# Fitting a minibinder to a GreA/GreB domain

The binder in this story covered a patch of beta strands and adjoining loops, where acidic side chains lie among leucine, valine and a few polar residues. That surface belongs to a Pseudomonadaceae protein containing the C-terminal domain of transcription elongation factor GreA/GreB.

Target sequence: METQRVVALIVEQLEHDRAVAHASLKAAHEAATHEESKAENKYDTRGLEAAYLADGQRRRLAEIETALAAYRNLQAGSQYAVVRVGALVLLESEGAERWVFLGPDGAGLKVTLHGAEVLVISPRSPLGAAILGMALDDEVDVNVGGRRHRYSIVHIA

The starting design was a helical minibinder of 67 residues: PPSIRERIRRLLDRIRRFGSSREARRERIRRYARRLRREEVEILIELAREYGWDDEDDDGLFSYLLQ

Modelled complex:
Amino acid sequence: METQRVVALIVEQLEHDRAVAHASLKAAHEAATHEESKAENKYDTRGLEAAYLADGQRRRLAEIETALAAYRNLQAGSQYAVVRVGALVLLESEGAERWVFLGPDGAGLKVTLHGAEVLVISPRSPLGAAILGMALDDEVDVNVGGRRHRYSIVHIA
Amino acid sequence: PPSIRERIRRLLDRIRRFGSSREARRERIRRYARRLRREEVEILIELAREYGWDDEDDDGLFSYLLQ
Repeated sequence: METQRVVALIVEQLEHDRAVAHASLKAAHEAATHEESKAENKYDTRGLEAAYLADGQRRRLAEIETALAAYRNLQAGSQYAVVRVGALVLLESEGAERWVFLGPDGAGLKVTLHGAEVLVISPRSPLGAAILGMALDDEVDVNVGGRRHRYSIVHIA
Repeated sequence: PPSIRERIRRLLDRIRRFGSSREARRERIRRYARRLRREEVEILIELAREYGWDDEDDDGLFSYLLQ
């Protein structure tokens, strides 16, 4: 797998998510302002609900901008001796393989390259923390989803 | 949970699958073997031979591991 193409797909997804969150924020902010000017009694909460949504989208935007900045500063490479931030890694657990990308941010994102799904993880997530600094063929035990899993580092692309 | 024999087969399969050079293969096996007991190292050597690898081709790796 091509690590640089994975990074490009992650950035594209983040840019798409930013556009969606920005449009949602504008709509919620406009609705909140409009409903406040039209409030006919003190129990009409439509403006307050829109303001909550706008606040949520504002926080989402800040998170996405932080992630995009981290990816702009990322020096993603290949053939690393150990798992590090910027590594595309193949893991194996219980006979099943999974591609992960250890990113500086964006944990939980999924992108698809050549029909293979890649899960983005980070050093702050349980799986990312466990494999950071591990070498090829190392095995680690991790709690994921409340269940203990043993992962092997199968390949570092 | 997979047996040690099965875990070692998976190791050797990945080494073959990803086209490791002889030097890279030697280092991967040596590093993995550090976590093994003596009898497990003997299983590793047995299975590596089944994969067509031997001590002469790997610069005395098996002899080193049994020290």

Every structure and binding effect described here was computed, and none was measured. Each candidate was made from the best design so far and compared with it.

## Candidate 1: Leu11→Arg / Arg14→Ile

Leu11→Arg / Arg14→Ile, both in the binder's first helix, brought a predicted gain. Leu11 had rested against the target's Asp137, a poor match for a hydrocarbon side chain. Arg11 instead formed a salt bridge with target Glu92, hydrogen-bonded to Ser152 and lay against Val154. At binder position 14, isoleucine gave up arginine's salt bridge to Asp137, kept the Val154 contact and added one with Glu97.

Exchanging the charged and nonpolar positions probably suited the strands better, even though binder Arg7 and Arg10 lost salt bridges. Both replacements were kept.

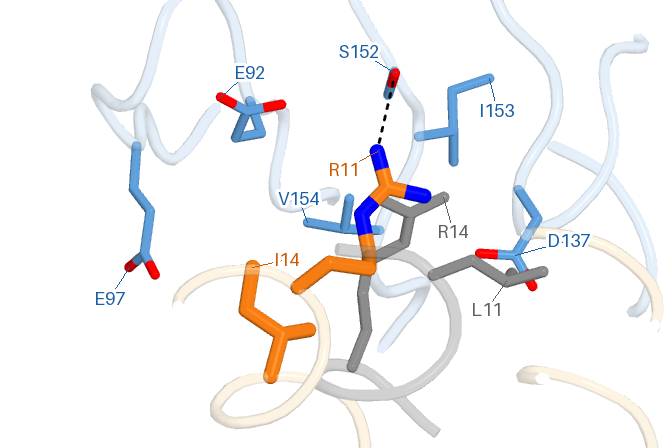
Leu11→Arg / Arg14→Ile, with old side chains in gray, new ones in orange and target residues, including Glu92, Asp137, Ser152 and Val154, in blue. Throughout, dashed lines are the polar contacts of just the one model drawn; the text goes by what most predictions agree on, which may be fewer bonds.

## Candidate 2: Pro2→Leu / Arg35→Lys

With Pro2→Leu / Arg35→Lys, predicted affinity increased. Near the binder's N-terminus, Pro2 had only grazed the target's loop residue Glu94, whereas Leu2 settled against it and made a backbone hydrogen bond. Leucine has the backbone NH that proline lacks, which may have helped.

In the second helix, Arg35 had hydrogen-bonded to the backbone of target Asp137 and touched Glu139. Lys35 leaned on Asp137 and paired with Asp138, keeping a positive charge beside this acidic stretch. Both changes were carried forward.

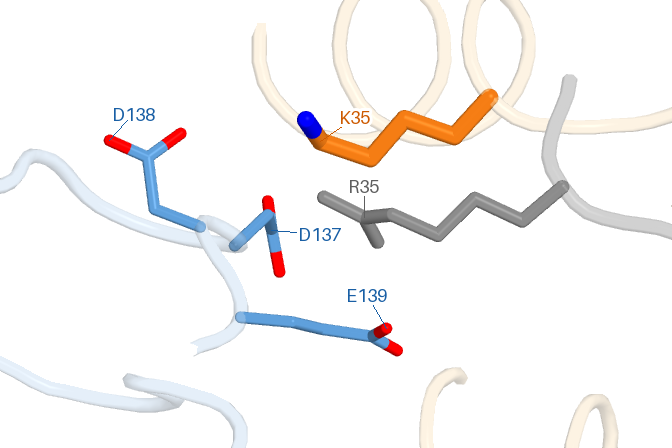
Arg35→Lys beside target Asp137, Asp138 and Glu139.

## Candidate 3: Pro1→Ser / Leu47→Val

Pro1→Ser / Leu47→Val gave a predicted gain and was retained. Ser1 lost proline's faint touch on target Glu94, and position 47, in the binder's third helix, had no lasting target contact either way. Elsewhere, binder Arg31 gained a salt bridge to target Asp137 while Arg11 lost one. These shifts did not clearly explain the gain.

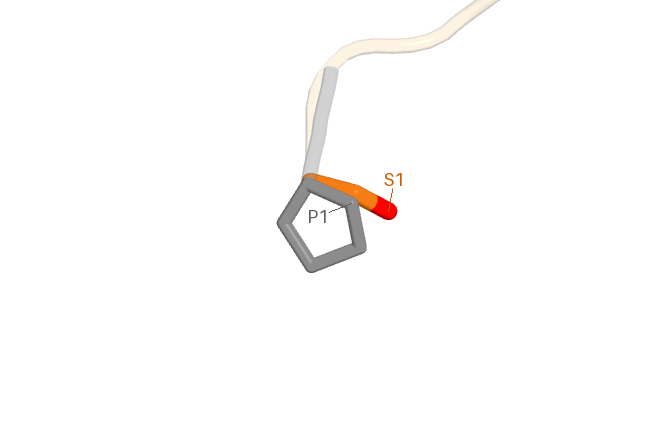
Pro1→Ser, with the old binder laid onto the new pose and no target residue near enough to draw.

## Candidate 4: Ser3→Thr / Arg7→Lys / Phe18→Val / Arg49→Lys

A large predicted loss followed Ser3→Thr / Arg7→Lys / Phe18→Val / Arg49→Lys. Phe18, at the end of the binder's first helix, had covered target Leu90, Trp99 and His155, but the smaller valine reached only His155. Lys7 also lost arginine's contact with target Glu94, while binder positions 3 and 49 stayed off the interface.

Taking a broad ring off a largely nonpolar patch seemed the likeliest cause, although that change was not isolated. The candidate was dropped.

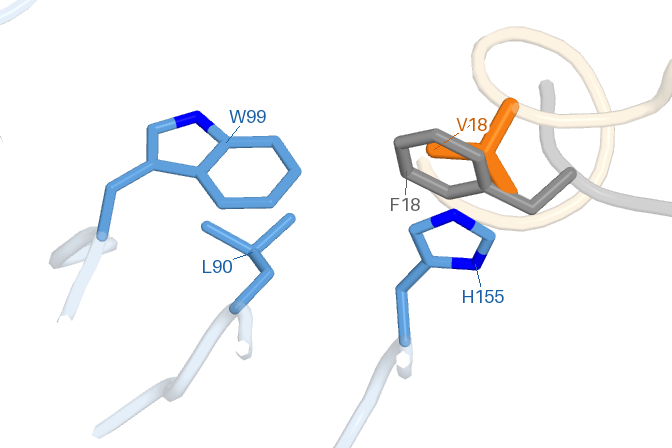
Phe18→Val with target Leu90, Trp99 and His155.

## Candidate 5: Arg11→Ser / Lys35→Asp

Predicted affinity decreased sharply with Arg11→Ser / Lys35→Asp, and neither was kept. The binder could not be placed reliably, so only the old contacts offered clues. Serine was probably too short to span target Glu92, Ser152 and Val154 as Arg11 had. Binder Lys35 had by now paired with target Glu139, and aspartate would have brought a negative charge to a run of carboxylates.

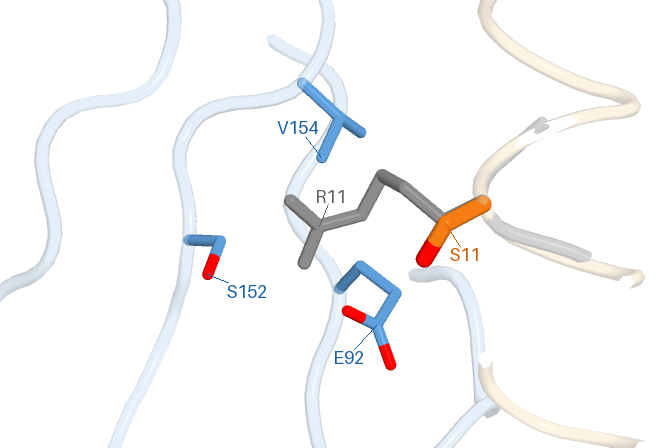
Arg11→Ser, laid onto the earlier design's pose, near target Glu92, Ser152 and Val154.

## Candidate 6: Arg16→Glu / Ala33→Gly

Arg16→Glu / Ala33→Gly left predicted affinity essentially unchanged. These positions, in the binder's first and second helices, made no persistent target contact before or after, which may be why even a charge reversal was tolerated. Other contacts shuffled, with binder Arg11 trading target Glu92 for Asp137. The best design so far stayed as it was.

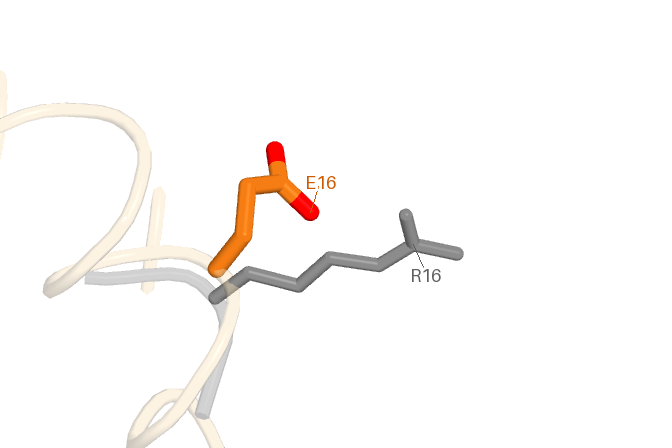
Arg16→Glu, with no target residue close enough to show.

## Candidate 7: Ser20→Pro / Tyr51→Phe

The pair Ser20→Pro / Tyr51→Phe produced a predicted gain and was adopted. Neither binder position engaged the target, so the contacts gave no explanation. Proline restricts backbone motion and might have steadied the loop between the first two helices, but removing the hydroxyl at position 51, in the third helix, could equally have mattered.

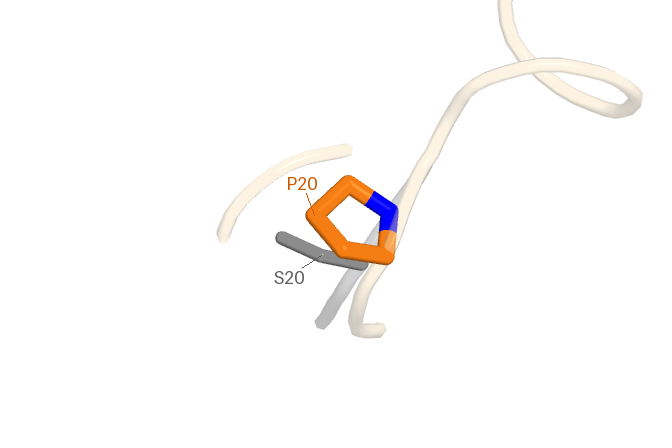
Ser20→Pro, too far from the target for any of its residues to be drawn.

## Candidate 8: Arg11→Pro / Phe18→Leu / Arg28→Tyr / Lys35→Glu

Arg11→Pro / Phe18→Leu / Arg28→Tyr / Lys35→Glu caused a large predicted loss, with no dependable model of the complex. Binder Arg11, Arg28 and Lys35 had formed salt bridges with target Glu92, Asp137 and Glu139, respectively, and none of their replacements carried a positive charge. Proline may also have distorted the first helix, while Leu18 lacked the ring that had covered target Leu90, Trp99 and His155. The set was discarded.

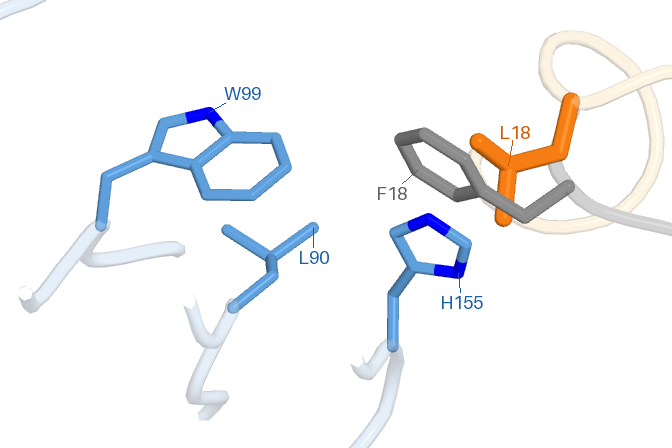
Phe18→Leu, superimposed on the earlier design's pose, beside target Leu90, Trp99 and His155.

## Candidate 9: Arg10→Tyr / Gly19→Glu / Ala33→Gly / Trp53→Tyr

Predicted affinity increased with Arg10→Tyr / Gly19→Glu / Ala33→Gly / Trp53→Tyr. In the first helix, Arg10 had touched target Gly95 and hydrogen-bonded to its backbone. Tyr10 preserved those interactions, spread across Glu92 and Glu97, and added a hydrogen bond to Glu97. A flat ring with a polar tip plausibly suited a place where glycine left room and glutamate offered an acceptor.

In the binder's loop, Glu19 just brushed target Leu136, while positions 33 and 53 remained out of contact. Tyr10 was the most visible change, though its share of the gain was unknown. All four were carried forward.

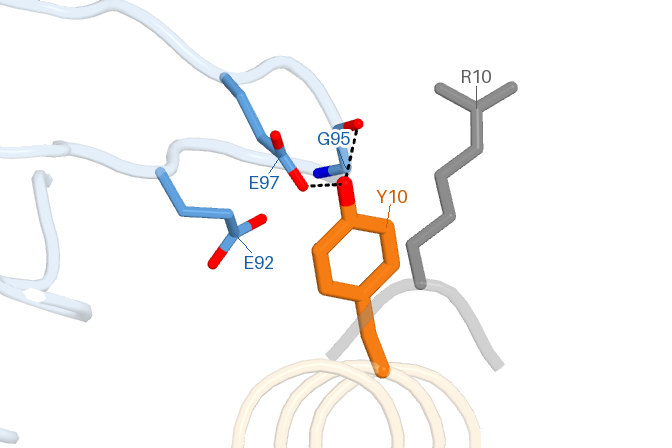
Arg10→Tyr among target Glu92, Gly95 and Glu97.

## Candidate 10: Tyr10→Arg / Phe18→Val

Tyr10→Arg / Phe18→Val led to a large predicted loss and was set aside. Arg10 held on to target Gly95 but lacked tyrosine's contacts with Glu92 and Glu97. Val18 touched target His155 without reaching Leu90. As in candidate 4, shrinking binder position 18 accompanied a steep decline, though here the loss of either ring could have been responsible.

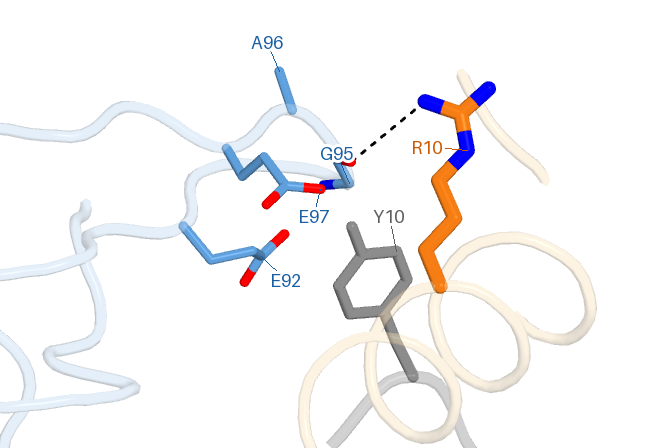
Tyr10→Arg next to target Glu92, Gly95, Ala96 and Glu97.

## Candidate 11: Ile4→Val / Glu19→Val

With Ile4→Val / Glu19→Val, predicted affinity decreased greatly. Position 4, in the binder's first helix, had no stable target contact in either form. Val19 lost only a glancing touch on target Leu136, and binder Phe18 even regained target Trp99. The contacts did not account for so large an effect, and neither replacement was kept.

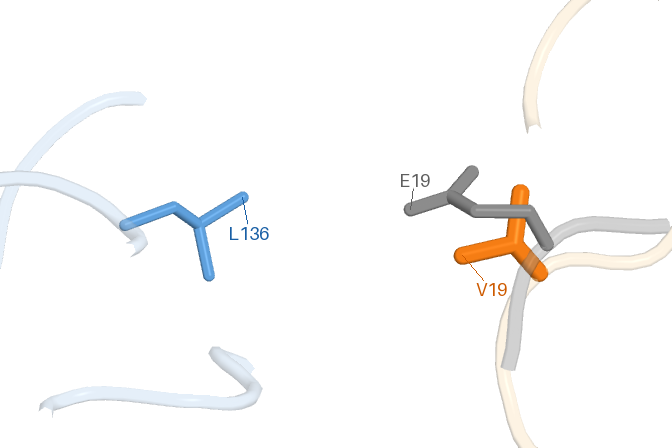
Glu19→Val near target Leu136.

## Candidate 12: Ile14→Tyr / Arg28→Tyr

The result of Ile14→Tyr / Arg28→Tyr was a large predicted loss, with the binder's position left uncertain. Ile14 had sat against target Val154, where tyrosine may have been too bulky. From the second helix, Arg28 had lain along target Leu136, paired with Asp137 and hydrogen-bonded to the backbone of Val154. A neutral ring was unlikely to serve all those roles. The candidate went no further.

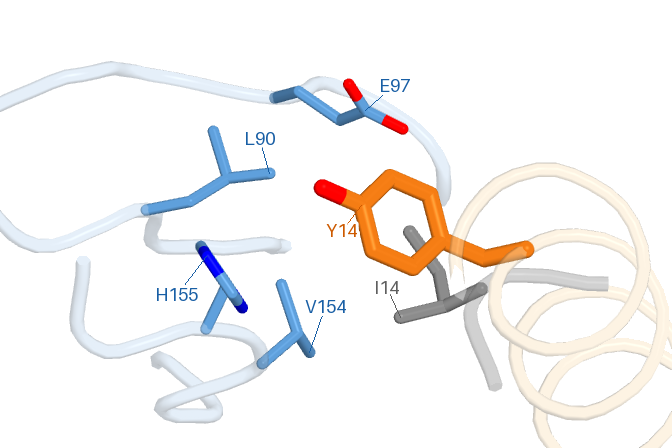
Ile14→Tyr, placed on the earlier design's pose, with target Leu90, Glu97, Val154 and His155.

## Candidate 13: Tyr10→Arg / Arg11→His / Tyr32→His / Lys35→Arg

Tyr10→Arg / Arg11→His / Tyr32→His / Lys35→Arg sharply decreased predicted affinity and was not retained. Arg10 kept only the hydrogen bond to target Gly95. His11, shorter than arginine and usually neutral, merely skimmed target Asp137 and Val154, losing the salt bridge and the bond to Ser152. In the second helix, His32 lost tyrosine's contact with Asp137.

Binder Arg35 still paired with target Asp138 and also touched Glu139, so the other replacements looked the more likely causes.

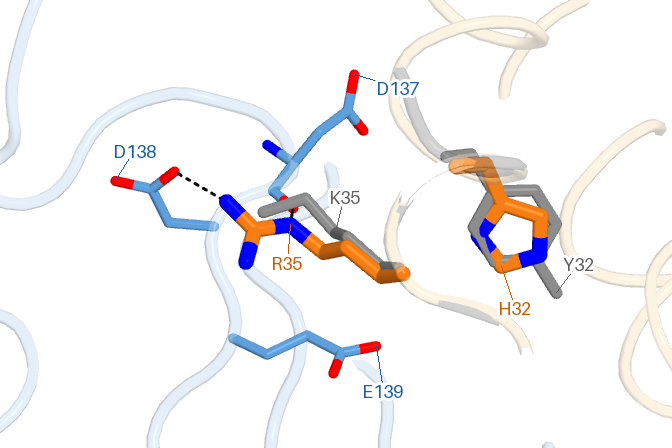
Tyr32→His / Lys35→Arg by target Asp137, Asp138 and Glu139, with the old binder laid onto the new pose.

## Candidate 14: Arg7→Asn / Tyr10→Asn / Phe18→Thr / Arg28→Lys

For Arg7→Asn / Tyr10→Asn / Phe18→Thr / Arg28→Lys, the predicted loss was large, and no trustworthy pose emerged. Binder Arg7 had sat near the like charge of target Arg150, but any relief from removing it was apparently outweighed. Small polar side chains replaced the rings that had covered target Gly95 and Leu90. Lys28 kept its charge, yet may have been unable to reach both target Asp137 and the Val154 backbone as arginine's broader tip had. None was kept.

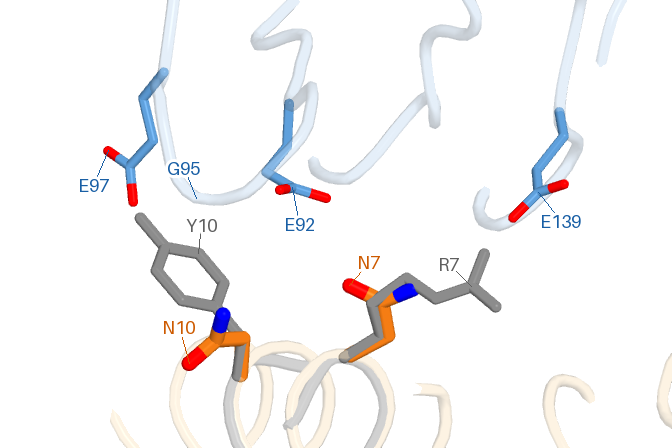
Arg7→Asn / Tyr10→Asn, laid onto the earlier design's pose, near target Glu92, Gly95, Glu97 and Glu139.

## Candidate 15: Ser1→Gln / Leu2→His

Ser1→Gln / Leu2→His gave a predicted loss. Ser1 had grazed target Glu94, and Leu2 had held it through side-chain contact and a backbone hydrogen bond, but neither new residue stayed on the target. Binder Tyr10 also let go of target Gly95, suggesting a looser hold on that loop. A new salt bridge from binder Arg7 to target Glu139 evidently did not compensate, and the earlier N-terminus was retained.

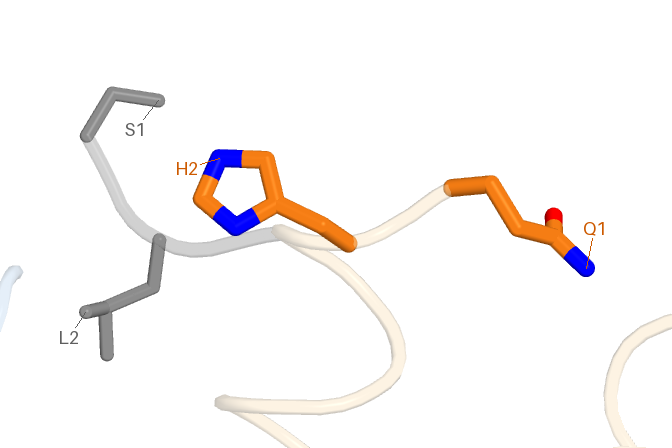
Ser1→Gln / Leu2→His, with the old binder overlaid on the new pose and no target residue in drawing range.

## Candidate 16: Arg7→Leu / Glu19→Lys

Predicted affinity decreased steeply with Arg7→Leu / Glu19→Lys, and the binder adopted a different pose. Whereas Arg7 had been near target Arg150, Leu7 lay against Val82, Arg84 and Leu132. Lys19 lost the light contact with target Leu136. As in candidate 11, removing binder Glu19 coincided with a large predicted loss, hinting at a role the contacts did not reveal. Both changes were dropped.

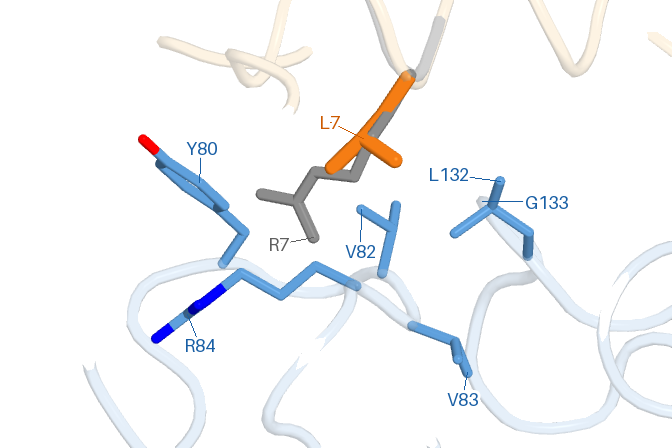
Arg7→Leu with target Val82, Arg84 and Leu132, the old binder laid onto the new pose.

## Candidate 17: Ile14→Met / Arg17→Gln

Ile14→Met / Arg17→Gln, both in the first helix, brought a large predicted loss and moved the binder. Ile14 had touched target Val154, and Arg17 had paired with Glu97. Now Met14 met target Ala28 and His29, while Gln17 brushed Leu25 and Leu61. Losing a branched side chain and a salt bridge together may have weakened the preference for the original site. The best design so far stood.

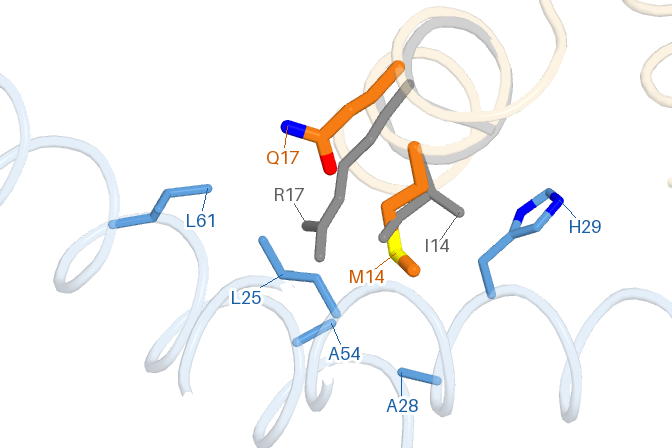
Ile14→Met / Arg17→Gln near target Leu25, Ala28, His29 and Leu61, with the old binder superimposed on the new pose.

## Candidate 18: Leu2→Asp / Arg11→Leu

A large predicted loss came with Leu2→Asp / Arg11→Leu, and the binder found no convincing placement. Asp2 would have put a negative charge beside target Glu94. Leu11 restored the starting residue, which could form neither arginine's salt bridge to target Asp137 nor its hydrogen bond to Ser152. Either might have contributed, and neither was kept.

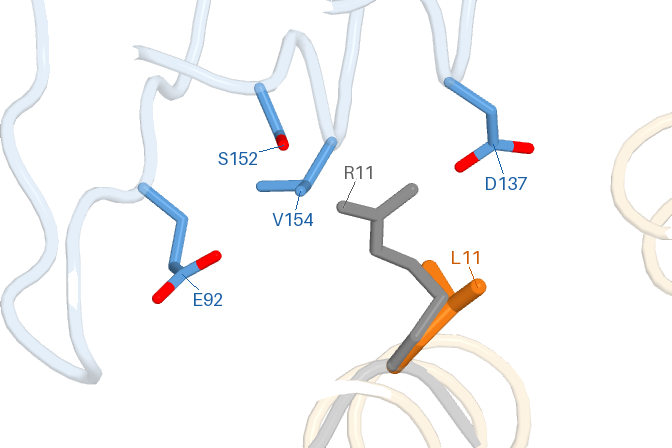
Arg11→Leu, laid onto the earlier design's pose, among target Glu92, Asp137, Ser152 and Val154.

## The final design

Candidate 9 was the best overall, with a confidently modelled interface and a large predicted gain over the start. It combined its own replacements with those of candidates 1, 2, 3 and 7.

Final sequence: SLSIRERIRYRLDIIRRFEPSREARRERIRRYGRKLRREEVEILIEVAREFGYDDEDDDGLFSYLLQ

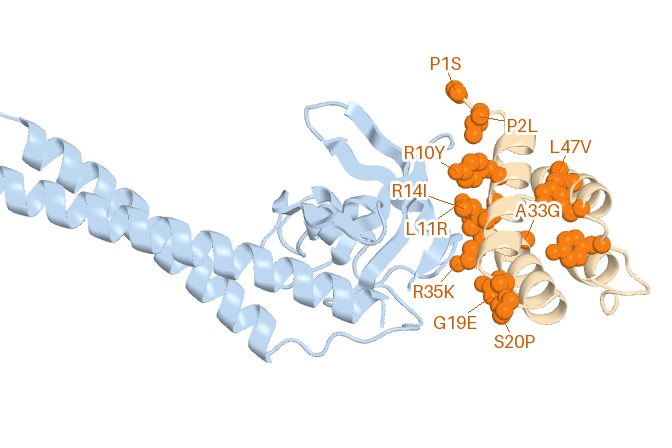
The whole final complex, with the target in pale blue, the binder in pale orange and side chains that differ from the start as orange spheres.

## What this target wants from a binder

Because replacements always came in groups, the preferences at single positions were inferred. The predictions favored long, positive side chains facing the target's acids: binder Arg11 and Arg28 at Asp137, Arg17 at Glu97, and Lys35 at Asp138. Among those charges, they favored closely fitting shapes, with binder Ile14 on target Val154, the Phe18 ring on Leu90 and His155, and Tyr10 across Glu92, Gly95 and Glu97. At the edge, binder Leu2 held target Glu94, and binder Glu19 seemed worth preserving despite its slight contact.

The predictions disfavored candidates with acidic residues at binder positions 2 or 35, a smaller side chain at 18, tyrosine or methionine at 14, or substitutes for Tyr10 and the arginines at 11, 17 and 28. Charge alone did not appear to be enough, since arginine gave way at positions 10 and 14 in candidates with predicted gains. The favored binder placed positive groups where they could reach carboxylates and covered the surface between them with aromatic and branched side chains.